# Replacing residues in a minibinder against coatomer subunit zeta

The target was coatomer subunit zeta.

Target sequence: MGSSCPSIKNILLLDSEGKRVAVKYFSDEWPTNSAKLAFEKFVFTKTLKTNARTESEITLLENNIIIYKFVQDLHFFVTGGDEENEIILASVLQGFFDAITLLLRNNVDKREALENLDLILLCLDEIVDGGEHGLLYRPEPE

Starting binder sequence: RVDVYKFVDKNIRLYYLPGDKSVYVVDLENNEPLYSGYVYDPNDYDGSPFSKIEFISDDEIVAYDKDGNPYIFERISQ

Predicted structure:
Amino acid sequence: MGSSCPSIKNILLLDSEGKRVAVKYFSDEWPTNSAKLAFEKFVFTKTLKTNARTESEITLLENNIIIYKFVQDLHFFVTGGDEENEIILASVLQGFFDAITLLLRNNVDKREALENLDLILLCLDEIVDGGEHGLLYRPEPE
Amino acid sequence: RVDVYKFVDKNIRLYYLPGDKSVYVVDLENNEPLYSGYVYDPNDYDGSPFSKIEFISDDEIVAYDKDGNPYIFERISQ
């Protein structure tokens, strides 16, 4: 009956001011764009002061496990429920970051992201299929 | 699938995702995200510079501002 597969609630890419660059929501917990934007501001504000630049960080906020990493002027986030396996969530974050690094040819910053946003949005669609499958998909066909 | 459109007069792009009906509008000259939201939700235009986005064809979107002025976006190759 119940699924034992991990479920991802969302994947966020924000800039250094907390503005949305690219997002994918898999949970209906945030039913409106306003609710999504409020969550993005909340996560940005709660994580901004941490040193997530040398390695990814983990935090628990309001029954969500959030794995995150800062690179240049971009902030990467993966959110799962507090019952999820944080190792799997961290693997999703690492896969997303690795795919973005390849797509942007090692220039992982906001300018390159906005100029190639179509590739980043495609990557989000492929890396987690419905939040239940498809971990670590390649972001583009060979 | 992501459809990409360019505004004719300024370095502004519109990215459209038909799968979830989301839209991203970015100012590439100033490196700024201008807007992102969902075209299926009538409340998504709150705070947007546009009151309506209309798909004329696969290659053309017209966005209207609050005064009804049309702004034409043309599809580009990726």

However plausible they look, the structures and binding effects below were all computed, not measured.

1. Introducing L17R and L28I gave no real shift in predicted binding. On the binder's second strand, Arg17 kept leucine's contact with target Leu121 and added backbone hydrogen bonds and a salt bridge to target Asp125, but lay near the positive target Lys24. In a binder loop, Ile28 only grazed target Leu114, and hydrogen bonds disappeared elsewhere. Gains and losses may have cancelled, and the starting design remained the running best.

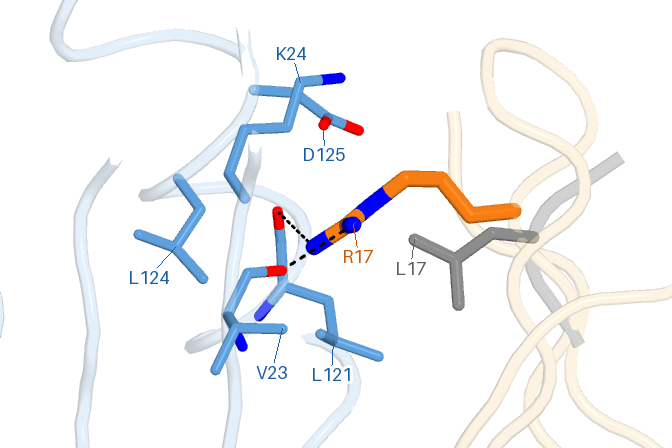
L17R near target Lys24, Leu121 and Asp125, with the old side chain gray, the new one orange and target residues blue. These views use one predicted model apiece and draw its polar contacts as dashes; the text follows the consensus of the predictions, so the two can differ.

2. Once Y15W and E32P were introduced, the design became a far weaker predicted binder. Trp15, on the second strand, still lay against target Leu117 and Asp118 but lost tyrosine's hydrogen bond to the target Leu114 backbone. Pro32 gave up glutamate's salt bridge to target Lys19, and the binder shifted on the target. Proline lacks a backbone NH and may have distorted the fourth strand.

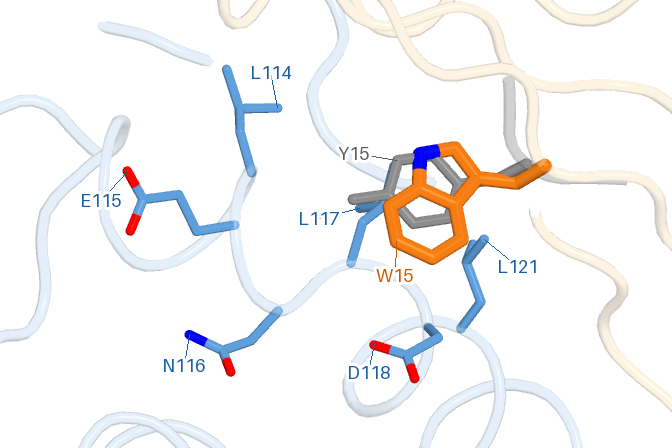
Y15W beside target Leu114, Leu117 and Asp118.

3. In the mutant with Y15W and N31F, predicted binding was preserved. Trp15 again lost the hydrogen bond, though it now reached target Leu121. On the fourth strand, Phe31 traded asparagine's contacts with target Lys110 for one with target Glu115. Tryptophan's being tolerated here suggested that Pro32 drove the previous decline, although neither was tested alone.

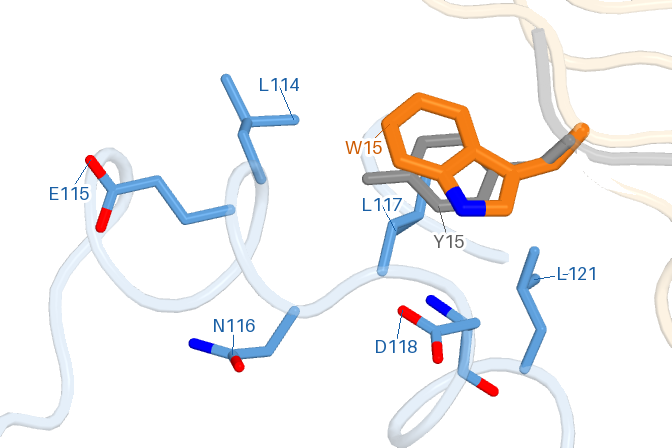
Y15W with target Leu114, Asp118 and Leu121.

4. Introducing K52S left predicted binding about where it was. Neither lysine nor serine at this fifth-strand position made lasting contact with the target, which probably explained the indifference. Binder Tyr38 lost its contact with target Lys36 at no evident cost.

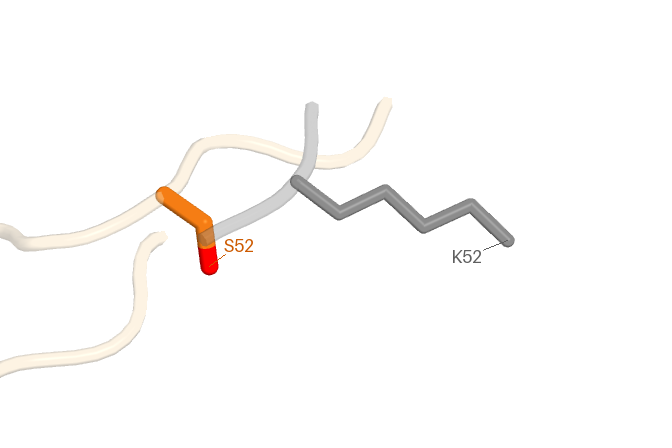
K52S, with no target residue close enough to draw.

5. With I61V in place, the design became a tighter predicted binder and the new running best. Neither residue at this sixth-strand position engaged the target. Elsewhere, binder Asp44 gained a hydrogen bond to the target Ser34 backbone, while binder Arg13 and Tyr15 lost their bonds to the target backbone. The contacts did not readily explain the gain, but Val61 was carried forward.

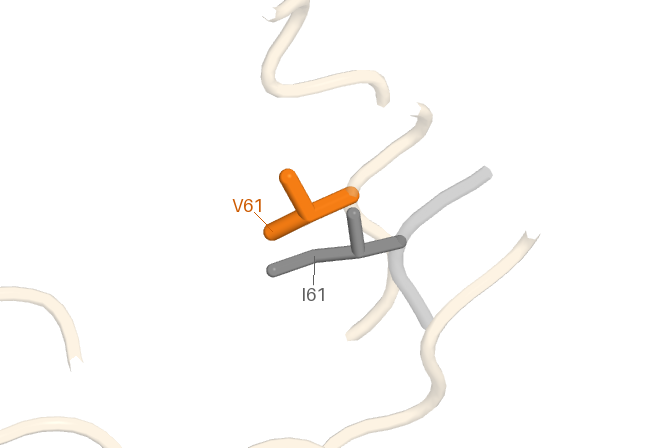
I61V, with no target residue within drawing range.

6. The mutant with R1L and V2Y showed diminished predicted binding. In the binder's opening loop, Val2 had nestled against Asp118, Leu121 and Leu122 of a target helix. Tyr2 hydrogen-bonded to that aspartate but lost Leu121, and Leu1 dropped arginine's faint contacts with target Leu122 and Asp125. The ring may have fitted this patch less well than compact valine.

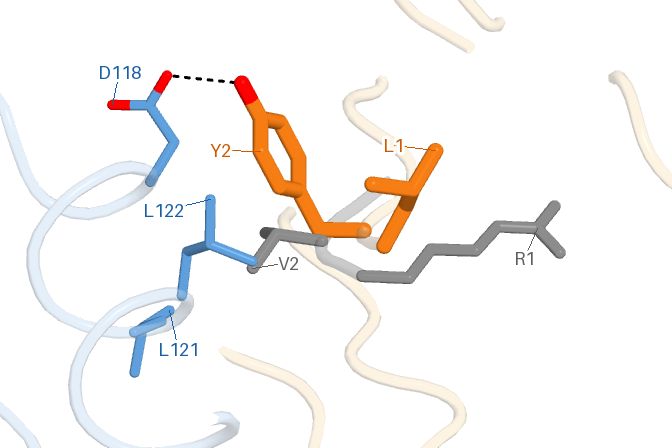
V2Y and R1L beside target Asp118, Leu121 and Leu122.

7. Introducing N31S produced no clear change in modelled binding. Serine kept asparagine's contact with target Arg111, and its backbone bonded to target Lys110, an interaction that needs no particular side chain. Binder Arg13 and Tyr15 also regained their hydrogen bonds, yet the running best stood.

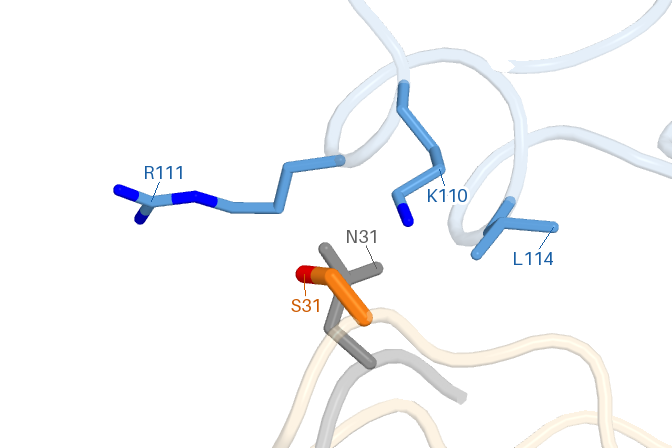
N31S near target Lys110, Arg111 and Leu114.

8. Once P33Q was introduced, the binder was predicted to be neither tighter nor weaker. Proline, on the fourth strand, had only brushed target Arg20, Lys110 and Leu114. Glutamine's longer, polar side chain bonded to the target Val21 backbone, but binder Asp44 lost its bond to target Ser34, perhaps making an even trade.

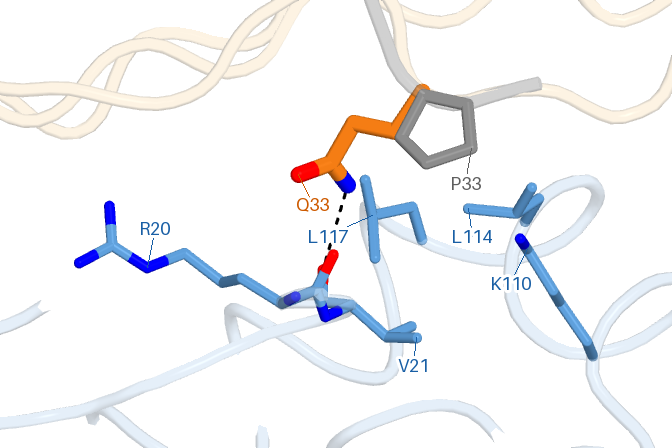
P33Q among target Arg20, Val21, Lys110 and Leu114.

9. In the mutant with V2F and Y40S, predicted binding fell. Phe2, like tyrosine before it, touched target Asp118 and Leu122 but missed Leu121. Ser40, in a loop, lost tyrosine's light contact with target Pro31 and Lys36. The repeated pattern suggested that position 2 disfavored aromatic rings, though each ring had arrived with another replacement.

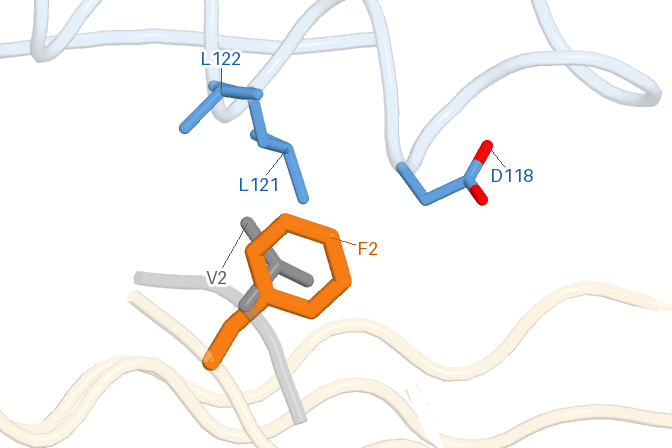
V2F beside target Asp118, Leu121 and Leu122.

10. Introducing S36E and D44R brought a large decline in predicted binding. On the fourth strand, Glu36 lost serine's side-chain hydrogen bond to target Arg20 and its backbone bond to target Asn33, and formed no salt bridge in return. In a loop, Arg44 abandoned aspartate's contacts with target Asn33 and Ser34. This polar patch seemed to suit short, well-placed side chains.

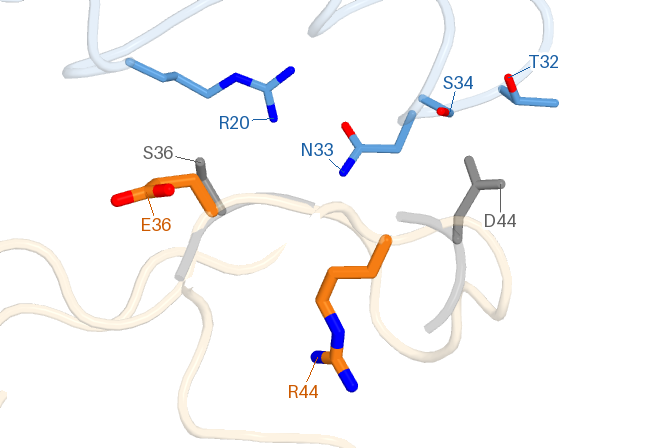
S36E and D44R with target Arg20, Asn33 and Ser34.

11. With L28I alone, the binder became neither tighter nor weaker in the prediction. Leucine had rested against target Leu114 and Glu115, whereas isoleucine, which branches closer to the backbone, only skimmed them. Close packing by this loop residue appeared dispensable.

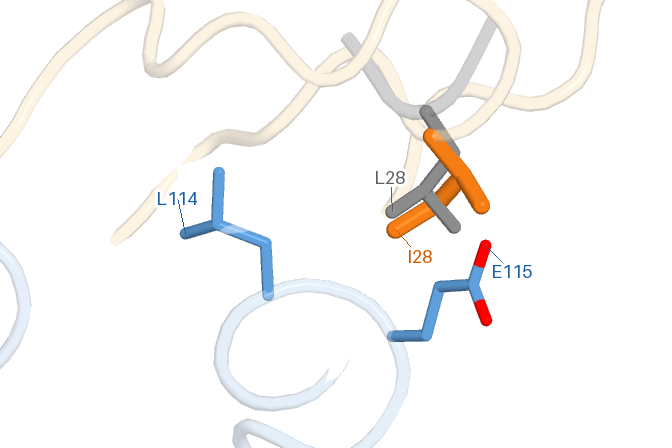
L28I next to target Leu114 and Glu115.

12. The mutant with I12A and L28P had diminished predicted binding. Pro28 lost hold of target Leu114 and Glu115 altogether, while position 12, on the second strand, had no lasting target contact before or after. Proline may have strained the loop, or the smaller alanine may have loosened the binder's fold.

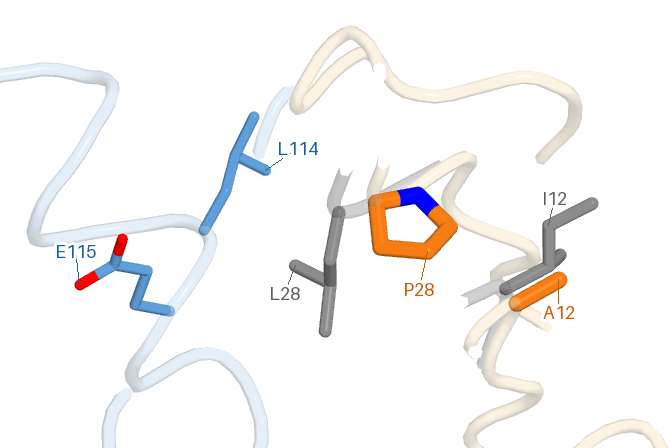
L28P and I12A, with target Leu114 and Glu115.

13. Introducing V26I and G37Q led to a decline in modelled binding. Ile26, on the third strand, kept valine's contact with target Leu114 and added Leu117. Gln37, on the fourth, leaned on target Asn33, which glycine had hardly reached. However, binder Ser36 lost its backbone bonds to target Arg20 and Asn33, and binder Tyr38 moved from target Asn33 to Val23 and Tyr25. Glutamine's bulk may have displaced its neighbors.

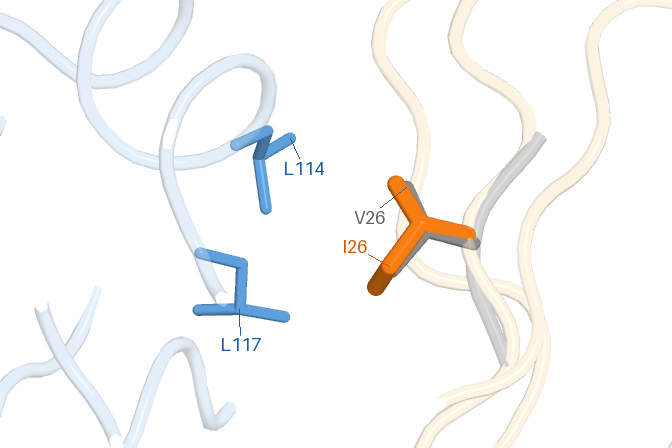
V26I beside target Leu114 and Leu117.

14. Once V4I and L17F were introduced, the design became a tighter predicted binder, and both joined Val61 in the running best. On the first strand, Ile4 settled against target Asp118, which valine had only grazed. Phe17 lay against target Asp125, where leucine had met Leu121. Binder Arg13 and Tyr15 gained hydrogen bonds to the target backbone, although binder Asp20 lost a salt bridge to target Lys24. Together, the larger side chains may have seated the sheet better against the helical surface.

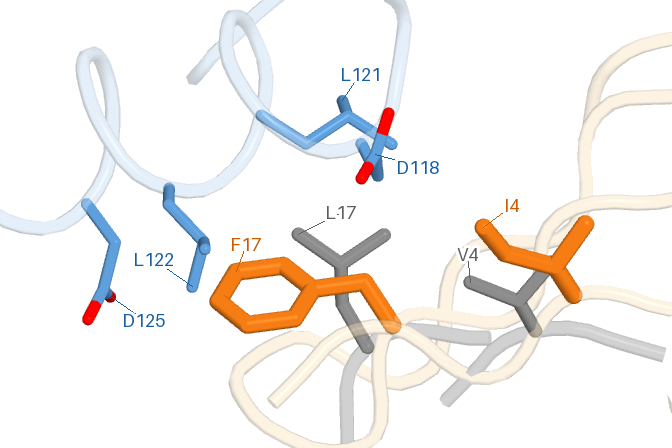
L17F and V4I along target Asp118, Leu121, Leu122 and Asp125.

15. In the E32D mutant, predicted binding was preserved. The shorter aspartate kept the salt bridge to target Lys19 and no longer sat near the negative target Glu17, but it lost glutamate's close packing against the lysine. Either acid seemed to serve.

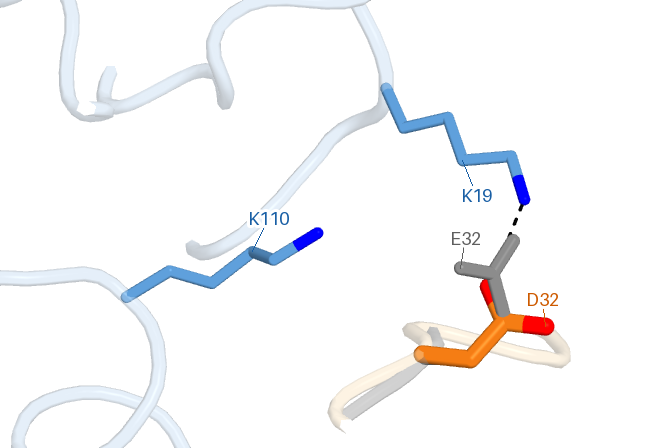
E32D near target Lys19 and Lys110.

16. Introducing G19S and D46E, both in loops, made no real difference to predicted binding. Ser19 added a hydrogen bond to target Asp125 where glycine had offered nothing, and position 46 stayed out of contact. Binder Glu32 lost its packing against target Lys19. The new bond may have gained little over bonding to water.

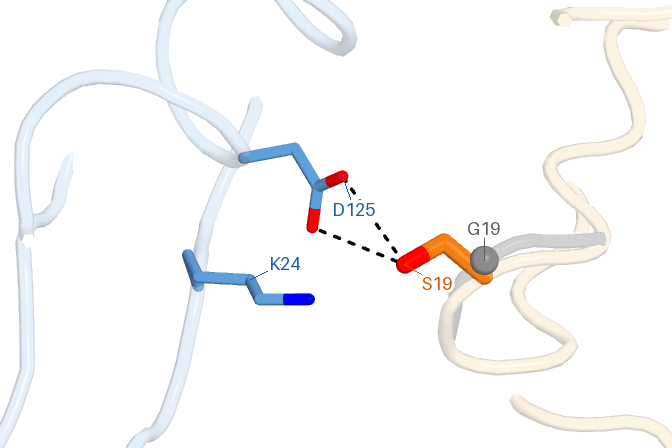
G19S beside target Lys24 and Asp125.

17. With N31Y and E74K in place, the binder was expected to be neither tighter nor weaker. Tyr31 kept the backbone bond to target Lys110 and exchanged asparagine's hydrogen bond to target Arg111 for one to Glu115. Position 74, on the seventh strand, engaged the target with neither charge. Position 31 again looked permissive.

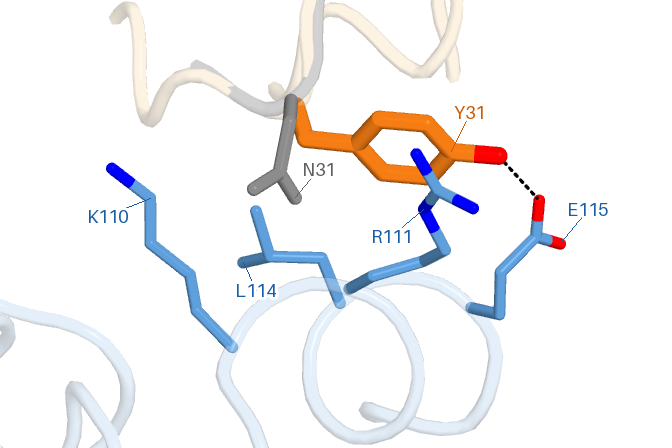
N31Y among target Lys110, Arg111 and Glu115.

18. In the mutant with Y24W and S36A, predicted binding fell sharply. Tyr24, on the third strand, had sat among target Arg20, Val21, Ala22, Leu117 and Leu121 while hydrogen-bonding to the target Val23 backbone. Tryptophan kept much of that packing but lost the bond, and Ala36 lost serine's side-chain bond to target Arg20. Binder Val2 and Phe17 also lost contacts. Removing the hydroxyl groups was a plausible cause, though their effects could not be separated.

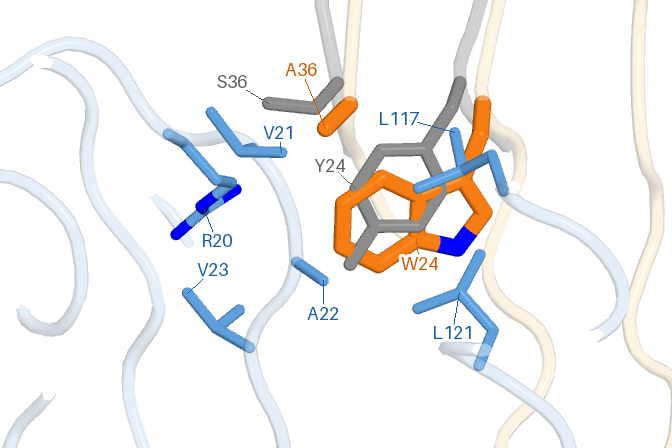
Y24W and S36A with target Arg20, Val23, Leu117 and Leu121.

The best design overall was mutant 14, carrying V4I, L17F and I61V. It was predicted to bind far better than the starting design, with a confidently modelled interface.

Final binder sequence: RVDIYKFVDKNIRLYYFPGDKSVYVVDLENNEPLYSGYVYDPNDYDGSPFSKIEFISDDEVVAYDKDGNPYIFERISQ

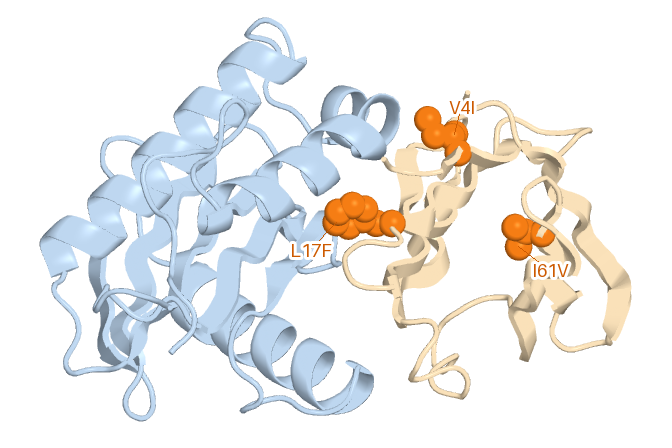
The whole final complex, with the target pale blue, the binder pale orange and the side chains that differ from the start as orange spheres.

The predictions favored a binder that laid hydrophobic side chains along the target's helical surface from Leu114 to Asp125. On the binder, that meant a compact Val2, the pairing of Ile4 with Phe17, and support from Tyr15, Val26 and Leu28. Binder Tyr24 bridged this surface and the neighboring target strand, offering both a ring and a hydrogen bond. Near target Arg20, Asn33 and Ser34, the favored binder residues were the short, polar Ser36 and Asp44, while either acid at binder position 32 paired with target Lys19. Binder Val61 helped without direct contact, and position 31 accepted small and aromatic side chains alike.

The replacements to avoid in the binder, each seen only as half of a pair, were aromatic rings at position 2, proline at 28 or 32, tryptophan at 24, glutamate or alanine at 36, glutamine at 37 and arginine at 44. A new hydrogen bond or salt bridge was often not enough to improve predicted binding, so each one had to be weighed against the contacts it displaced.